# How a nanobody reads the acidic helix of a DUF6894 domain: a position-by-position answer

The surface in question is one face of a DUF6894 domain-containing protein from Rhizobiaceae. The nanobody covers a helix running from D32 to K47, along with nearby strand residues such as F6 and I8 and the loop around D17, E19 and G20. The helix mixes acids (D32, E39, E43) with bases (R38, R46, K47), and small or greasy residues (A33, L35, A36, I40, A42) lie among them. All the structures and outcomes below were computed; nothing was measured at the bench.

Target sequence: MTRYFFHICSRAERIEDREGADFNTLNAALDDARLAAREILAEDVRKGQVDETRMFEIVDESGRLVARMPFSDAIN

Starting nanobody, the first template: QVQLQESGGGLVQAGGSLRLSCAASGNISSISGMGWYRQAPGKEREFVAGIDRLGGLYADSVKGRFTISRDNAKNTVYLQMNSLKPEDTAVYYCAARRNYGIQKYWGQGTQVTVSS

Folding the sequences together gives this model.
């Protein structure tokens, strides 16, 4: 189990995930991030607010950036 | 605040079927997607299935056997579990994803036990 933090980043801002979540593997964390991004994009479309620059920056417990996942990648 | 109430768990023989339900109440506008996770004794909680406006998603271990569906009028999601195996034995948790982020509301869980 490794704790990962899922920061939401865009051109304008960074929203930090202070709580994090535990996953067995990075791939499991990426799968959950993909689900979250799909839901955020669907809400953005409903509200007429789409920011193409938004992504997850996924950081491990040591503070190391281990992945970036643009929200647009979640819909493929 | 959102409350999630699971039902439909129980004991079943291998090869059998169960249907789980999860009804959401409270501030429904604060959630975007719903799904199911499970945790077997001594194991970590794992994703099973989820449903959002873009459709359903499934873990590889349950594809072809489990089907998730949603009744928007009742704010309820269902998990139809067919061809059950002893490996499916776990506590099944309903989850609702909060808008904008990774965080979720969780139900209390319902036990599913598949005997051989």
């Amino acid at each position: 189990m490794t704790r990962y933090f899922f920061h939401i980043c865009s051109r304008a801002e960074r929203i930090e995930d202070r709580e994090g979540a535990d996953f067995n593997t990075l791939n499991a964390a990426l799968d959950d991030a993909r689900l979250a991004a799909r839901e955020i994009l669907a809400e953005d479309v409903r509200k007429g607010q789409v920011d193409e620059t938004r992504m997850f920056e996924i950081v491990d417990e040591s503070g190391r950036l281990v992945a970036r996942m643009p929200f647009s990648d979640a819909i493929n | 605040q959102v409350q999630l109430q699971e039902s439909g768990g129980g004991l079943v023989q291998a090869g059998g079927s169960l249907r789980l339900s999860c009804a959401a109440s409270g501030n429904i506008s604060s959630i975007s997607g719903m799904g199911w996770y499970r945790q077997a004794p001594g194991k970590e909680r794992e994703f099973v299935a989820g449903i959002d406006r873009l459709g359903g998603l499934y873990a590889d271990s349950v594809k072809g056997r489990f089907t998730i569906s949603r009744d928007n009028a009742k704010n309820t999601v269902y998990l139809q579990m067919n061809s059950l195996k002893p490996e499916d034995t776990a506590v099944y948790y309903c989850a609702a994803r909060r808008n904008y982020g990774i965080q979720k509301y969780w139900g209390q869980g319902t036990q599913v036990t598949v005997s051989s």

Numbering simply counts along each chain, so it is not a standard antibody scheme. Each variant was compared with the template of the moment, which was replaced only when a variant outranked it.

## CDR2 and the CDR3 tip, with CDR1 alongside

The first variant combined R53F+I102W+Q103E. In the template, R53 in CDR2 lay against the target's R46, a like charge. In CDR3, I102 sat on F6 and D32, while Q103 hydrogen-bonded to D17 and rested on E19. The variant scored far below the template, which stayed in place. The model gave no trustworthy placement, so no new contacts can be read. One likely contributor was E103, which would have brought a negative charge towards two target acids.

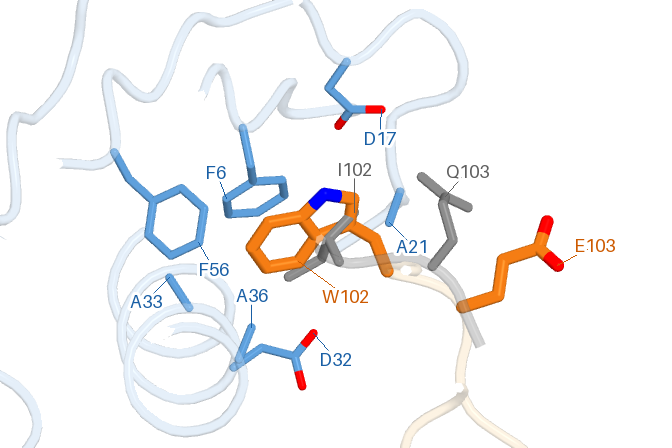
Close-up of I102W and Q103E near target residues F6, D17, D32 and A33, with the old side chains in gray, the new ones in orange and the target's residues in blue. In every panel, a dashed line is a polar contact in that particular model; only those that persist from model to model count as bonds in the text.

Next came S32H+R53Q+Q103Y. S32, in CDR1, hydrogen-bonded to the target's E39; R53 and Q103 had the contacts just described. This trio was predicted to destabilize the complex severely, and the template was kept. Again the pose was unreliable. Q53 would have removed the like charge beside R46, so that feature alone does not explain the result.

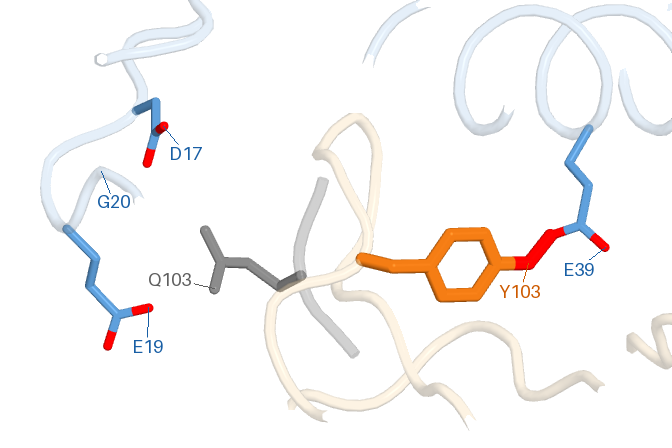
Close-up of Q103Y beside target residues D17, E19 and G20.

The following variant carried S32T+L57A+G101L. L57 in CDR2 covered the target's R38, and G101 in CDR3 only grazed I8, A36 and I40. The modelled interface deteriorated sharply, and the template did not change. With no dependable pose, the three effects could not be separated, though A57 offered less greasy surface to R38 and L101 needed room that glycine had not.

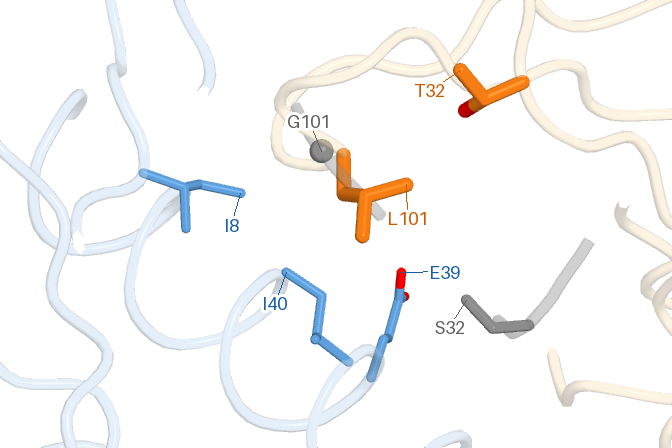
Close-up of S32T and G101L, with target residues I8, E39 and I40.

L54E+Q103K then paired a CDR2 change with one at the CDR3 tip. L54 rested on the target's R38, and Q103 held D17 and E19. This pair was computed to be strongly unfavorable, so the template remained. The model could not place it with confidence. On charge alone, E54 near R38 and K103 near the acids might have looked reasonable, so the known contacts do not explain the failure.

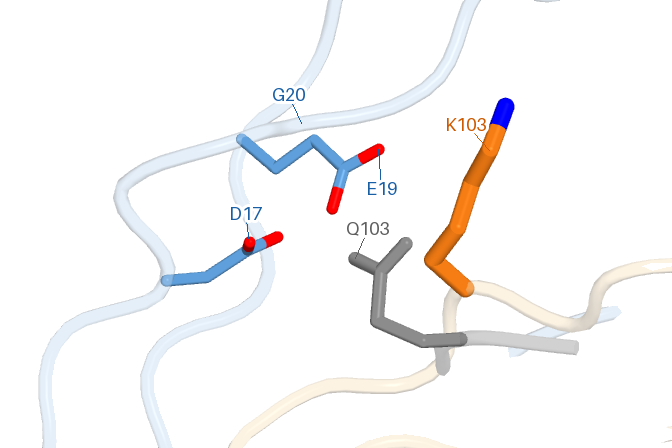
Close-up of Q103K near target residues D17, E19 and G20.

## The CDR3 tip, one residue at a time

Q103H was tested by itself, against the same hydrogen bond to D17 and the same contact with E19. It scored level with the template, which was retained. H103 kept the hydrogen bond to D17 and lay against D17, E19 and G20. Histidine is also polar, which probably let it stand in for glutamine here.

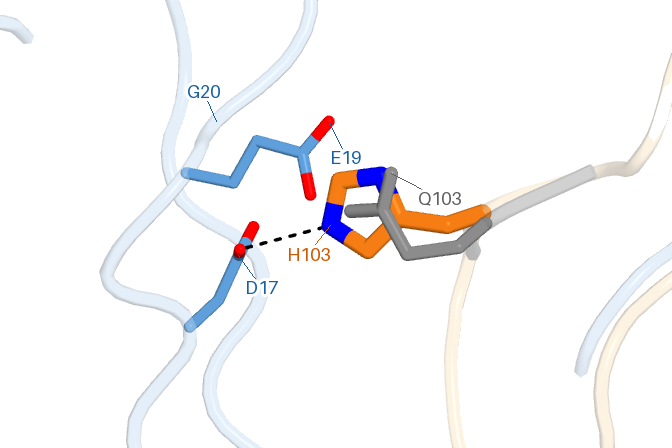
Close-up of Q103H with target residues D17, E19 and G20.

G101L was also tested alone, at the glycine skimming I8, A36 and I40. It scored far below the template, which stayed. No reliable pose emerged, but here the loss belonged to one change. The greasy neighbors might have seemed to invite leucine; more likely, the added bulk did not fit where glycine had lain so close.

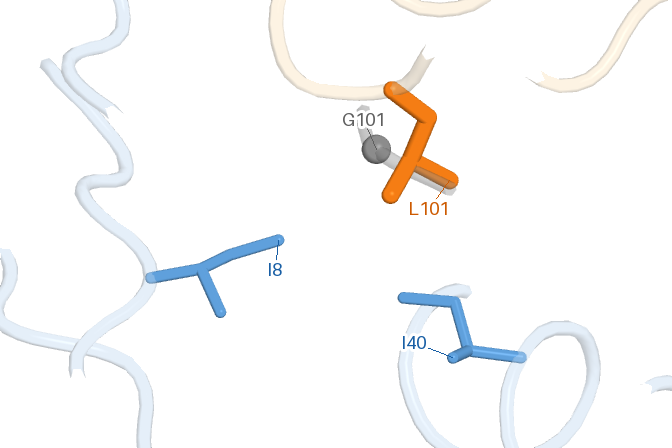
Close-up of G101L, showing target residues I8 and I40.

K104R was another single change in CDR3. K104 formed a salt bridge with the target's D32. The swap was predicted to destabilize the complex by a wide margin, leaving the template as it was. The model lost its confident placement even though the positive charge was preserved. Charge was therefore not enough, and arginine's larger head group may have been hard to accommodate.

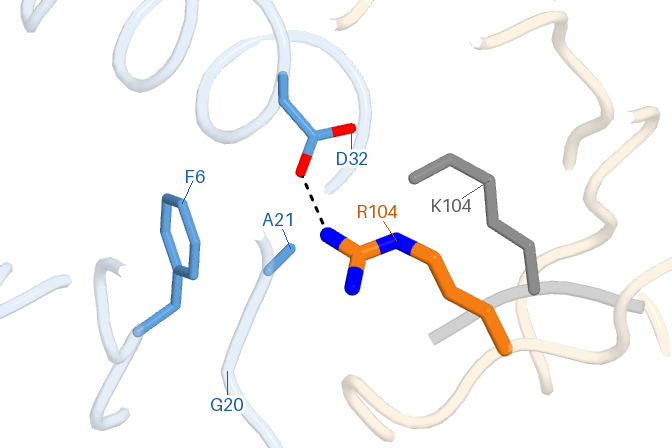
Close-up of K104R near target residues F6, G20, A21 and D32.

## CDR1 beside E39, with its CDR2 and CDR3 neighbors

G33H changed a CDR1 glycine that just brushed the target's E39. On its own, it was computed to be highly unfavorable, and the template was kept. No credible pose came back. A bulky ring in place of a bare glycine probably crowded the spot.

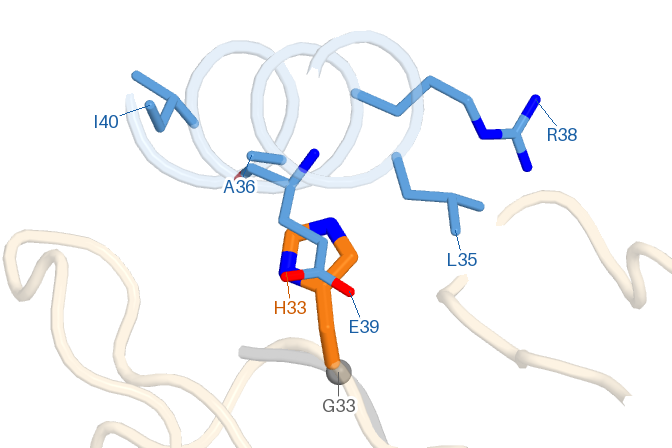
Close-up of G33H, laid onto the earlier design's pose, with target residues L35, A36, R38, E39 and I40.

G33S+I102F put a smaller side chain at that glycine and an aromatic ring at I102, the residue covering F6 and D32. The modelled interface deteriorated badly, and the template held. Without a dependable pose, neither change could be blamed by itself. Phenylalanine is as greasy as isoleucine, so its flat, larger shape is a more plausible concern than its polarity.

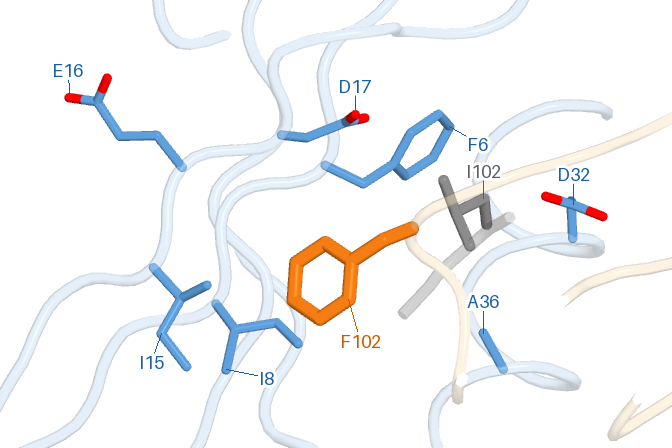
Close-up of I102F among target residues F6, I8, D32 and A36.

S32R+R53S+L54E altered three neighboring contacts: S32 with E39, R53 with R46, and L54 with R38. The combination scored far below the template, which was not replaced. The pose was again too uncertain to interpret. Each new charge had an opposite charge nearby on the target, so simple electrostatics does not account for the result.

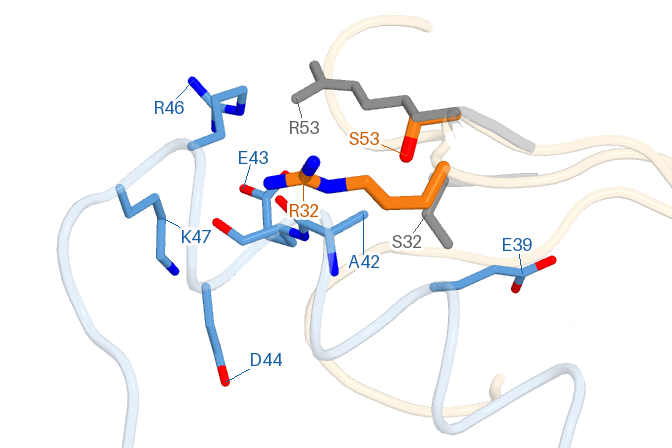
Close-up of S32R and R53S, laid onto the earlier design's pose, with target residues E39, A42, E43, R46 and K47.

G33M+R53Y placed larger, uncharged side chains at the glycine near E39 and at the arginine near R46. It was predicted to be severely destabilizing, so the template carried on. No settled arrangement was found. Bulk at position 33 is a reasonable suspect, as G33H had failed alone, but Y53 may have contributed.

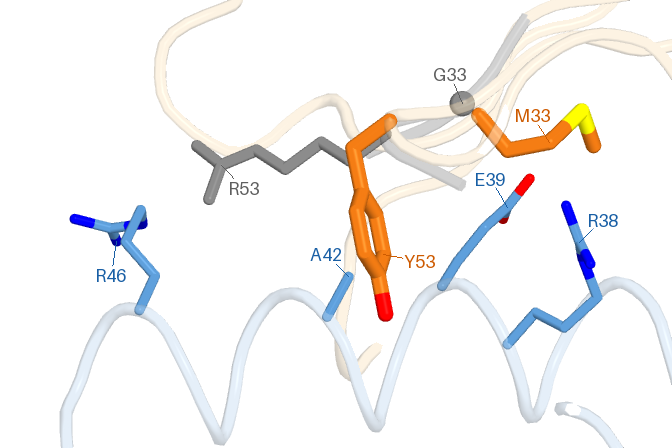
Close-up of G33M and R53Y, laid onto the earlier design's pose, with target residues R38, E39, A42 and R46.

## The CDR3 arginine and the CDR2 leucines

L54V+R97L+Y100K reached across two loops. L54 lay on R38. R97, in CDR3, made salt bridges with D32 and E39 and also covered L35 and A36. Y100 hydrogen-bonded to the target's K47. This variant was computed to be far less favorable than the template, which remained. The model had no firm pose to offer. L97 could not have formed the two salt bridges, and K100 would have put a positive charge near K47; either could have hurt.

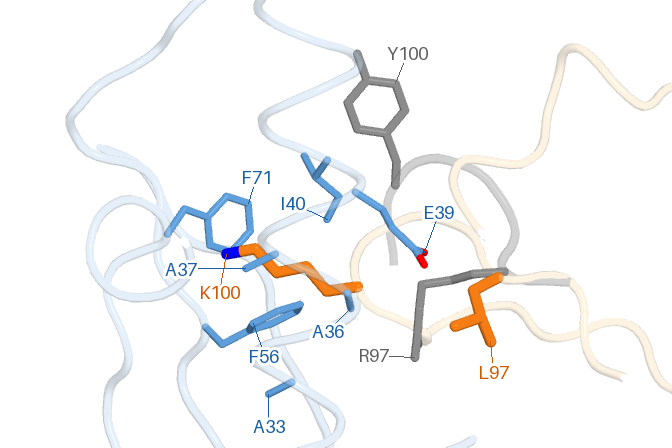
Close-up of R97L and Y100K, laid onto the earlier design's pose, with target residues A33, A36, E39 and I40.

R53S+Q103Y returned to the R46 contact in CDR2 and the D17 and E19 contacts in CDR3. Its score fell far short, and the template was unchanged. The placement could not be trusted. Tyrosine is bulkier than glutamine or the tolerated histidine, which may have mattered at the tip, but S53 was present as well.

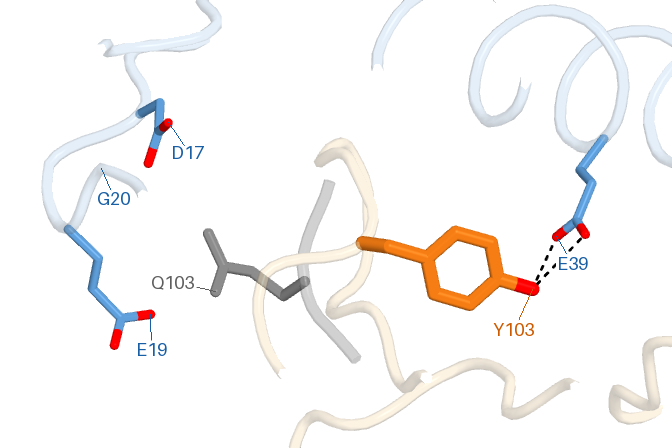
Close-up of Q103Y beside target residues D17, E19 and G20.

L54S+Y100F trimmed the leucine on R38 and removed the hydroxyl from the tyrosine bonded to K47. The modelled interface deteriorated plainly, though less drastically than in most earlier variants, and the template was kept. There was still no reliable pose. F100 could not have made the old side-chain hydrogen bond, and S54 gave up greasy surface; the two effects remained entangled.

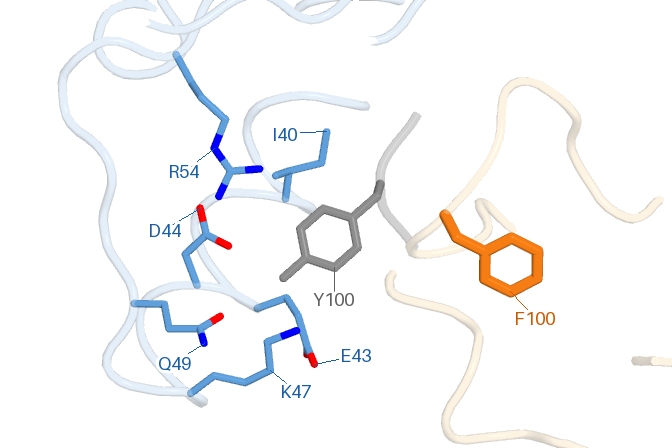
Close-up of Y100F, laid onto the earlier design's pose, with target residues I40, E43 and K47.

G33R+R53K added a long basic side chain near E39 and swapped one base for another beside R46. The pair was predicted to destabilize the complex greatly, so the template stood. Its position on the target was left unresolved. K53 would have kept the like charge near R46, and R33 was much larger than glycine, despite having an acid close by.

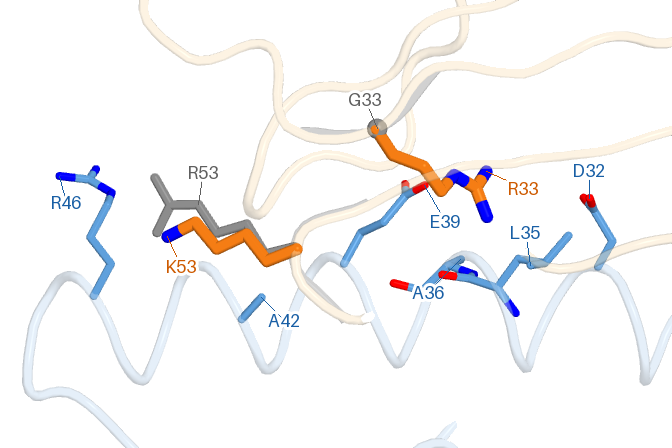
Close-up of G33R and R53K, laid onto the earlier design's pose, with target residues D32, L35, E39, A42 and R46.

L57E+R97N+G101M changed the leucine on R38, the arginine bridging D32 and E39, and the glycine near I8, A36 and I40. It scored far below the template, which persisted. Once more, the model had no confident answer. N97 lacked the charge needed for the salt bridges, and M101 brought bulk to a position where leucine alone had failed.

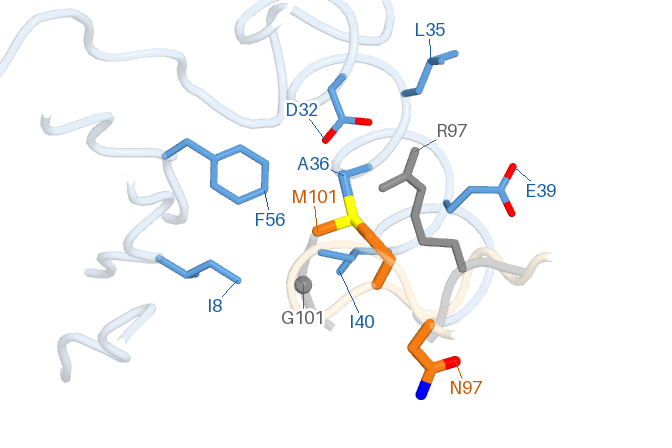
Close-up of R97N and G101M near target residues I8, D32, A36, E39 and I40.

## Where CDR1 and CDR2 meet A42, R46 and K47

S32R+R53V changed the serine hydrogen-bonded to E39 and the arginine crowded against R46. This variant scored above the template and became the new one. V53 now lay against A42 and R46, while R32 came near K47, another like charge, and R97 lost its contact with L35. The likeliest benefit was a small greasy side chain replacing a positive charge beside R46, though the pair did not prove which change helped.

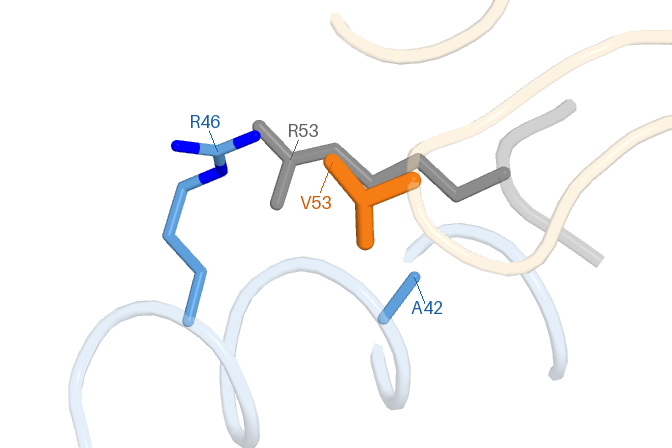
Close-up of R53V with target residues A42 and R46.

## The CDR3 tip against I40 and D17

Y100L+G101S+Q103H was built on that new template. There, Y100 lay against I8 and I40, G101 still skimmed I8, A36 and I40, and Q103 touched E19 while hydrogen-bonding to D17 and to the backbone of G20. The trio was predicted to stabilize the complex by a large margin, and it became the template. L100 rested on I40 alone, S101 kept only glancing contact, and H103 held its bond to D17 while covering D17, E19 and G20. Leucine suited a greasy neighbor such as I40, but these modest shifts do not explain so large a gain, and no single change can claim it.

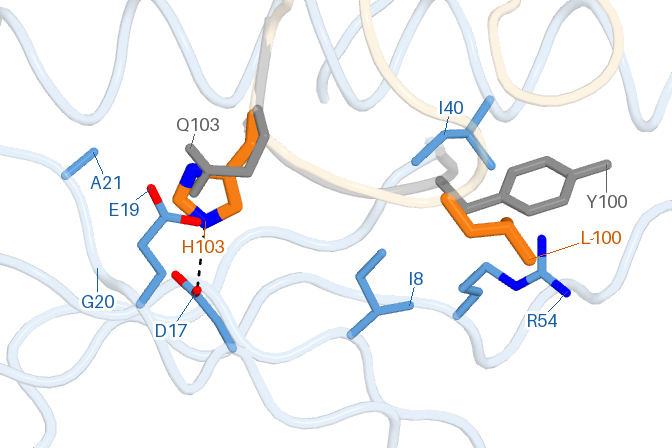
Close-up of Y100L and Q103H with target residues I8, D17, E19, G20 and I40.

## Position 32 in CDR1

R32S was made alone, on the template that already held V53, L100, S101 and H103. R32 lay against the target's E43, with its charge close to K47. The change was computed to be favorable, and this variant took over as the template. S32 now rested on E39. Removing the like charge near K47 is the probable reason, and it outweighed the loss of a salt bridge between the binder's R98 and the target's E19.

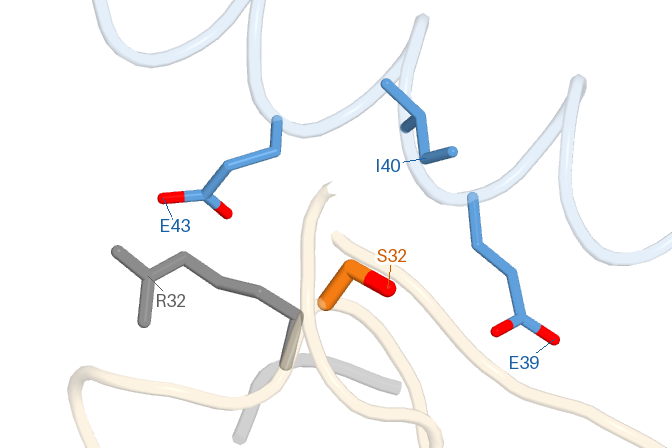
Close-up of R32S with target residues E39, I40 and E43.

That last variant was the overall best, predicted to be far better than the starting nanobody, with a confidently modelled interface. It differed from the start by R53V+Y100L+G101S+Q103H.

Final nanobody: QVQLQESGGGLVQAGGSLRLSCAASGNISSISGMGWYRQAPGKEREFVAGIDVLGGLYADSVKGRFTISRDNAKNTVYLQMNSLKPEDTAVYYCAARRNLSIHKYWGQGTQVTVSS

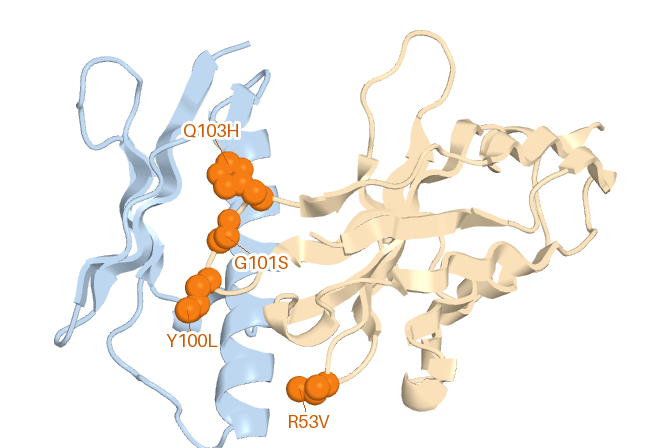
The whole final complex, with the target in pale blue, the binder in pale orange and the side chains that differ from the start as orange spheres.

## What this surface wants from a binder

The predictions favor a charged core with small, well-fitted greasy contacts around it. In the final model, the binder's R97 bridged D32 and E39, K104 bridged D32, and D52 bridged R38. Keeping R97 is the cautious choice, since both variants without it failed, though always with other changes. The evidence for K104 is cleaner: even arginine, tested alone, was strongly unfavorable. D52 was never varied, nor were the framework residues E44 and F47, which met N24 and L35.

Position 53 favors a small greasy side chain. Valine, resting on A42 and R46, appeared in the first improved variant and stayed. Phenylalanine, tyrosine, glutamine, serine and lysine all appeared in failed combinations, so neither greasiness nor loss of charge was clearly sufficient. At 32, serine beat arginine in a direct comparison, which argues against a positive charge near K47.

In CDR3, leucine at 100 and serine at 101 are favored as part of a successful set, not as proven individual gains. Position 101 should stay small: leucine failed there alone, and methionine failed in company. Position 103 suits a polar side chain that can reach D17; glutamine and histidine scored alike in the original template, while glutamate, lysine and tyrosine appeared only in failed combinations. Isoleucine at 102, set against F6, D32 and A33, is safer than phenylalanine or tryptophan, neither of which was tested alone.

Finally, the predictions favor leaving G33 bare, as histidine failed alone and serine, methionine and arginine failed alongside other changes. They also favor keeping L54 and L57, whose replacements were never isolated but never succeeded. What to avoid, above all, is added bulk at the two tight glycine positions and the assumption that matching charge is enough.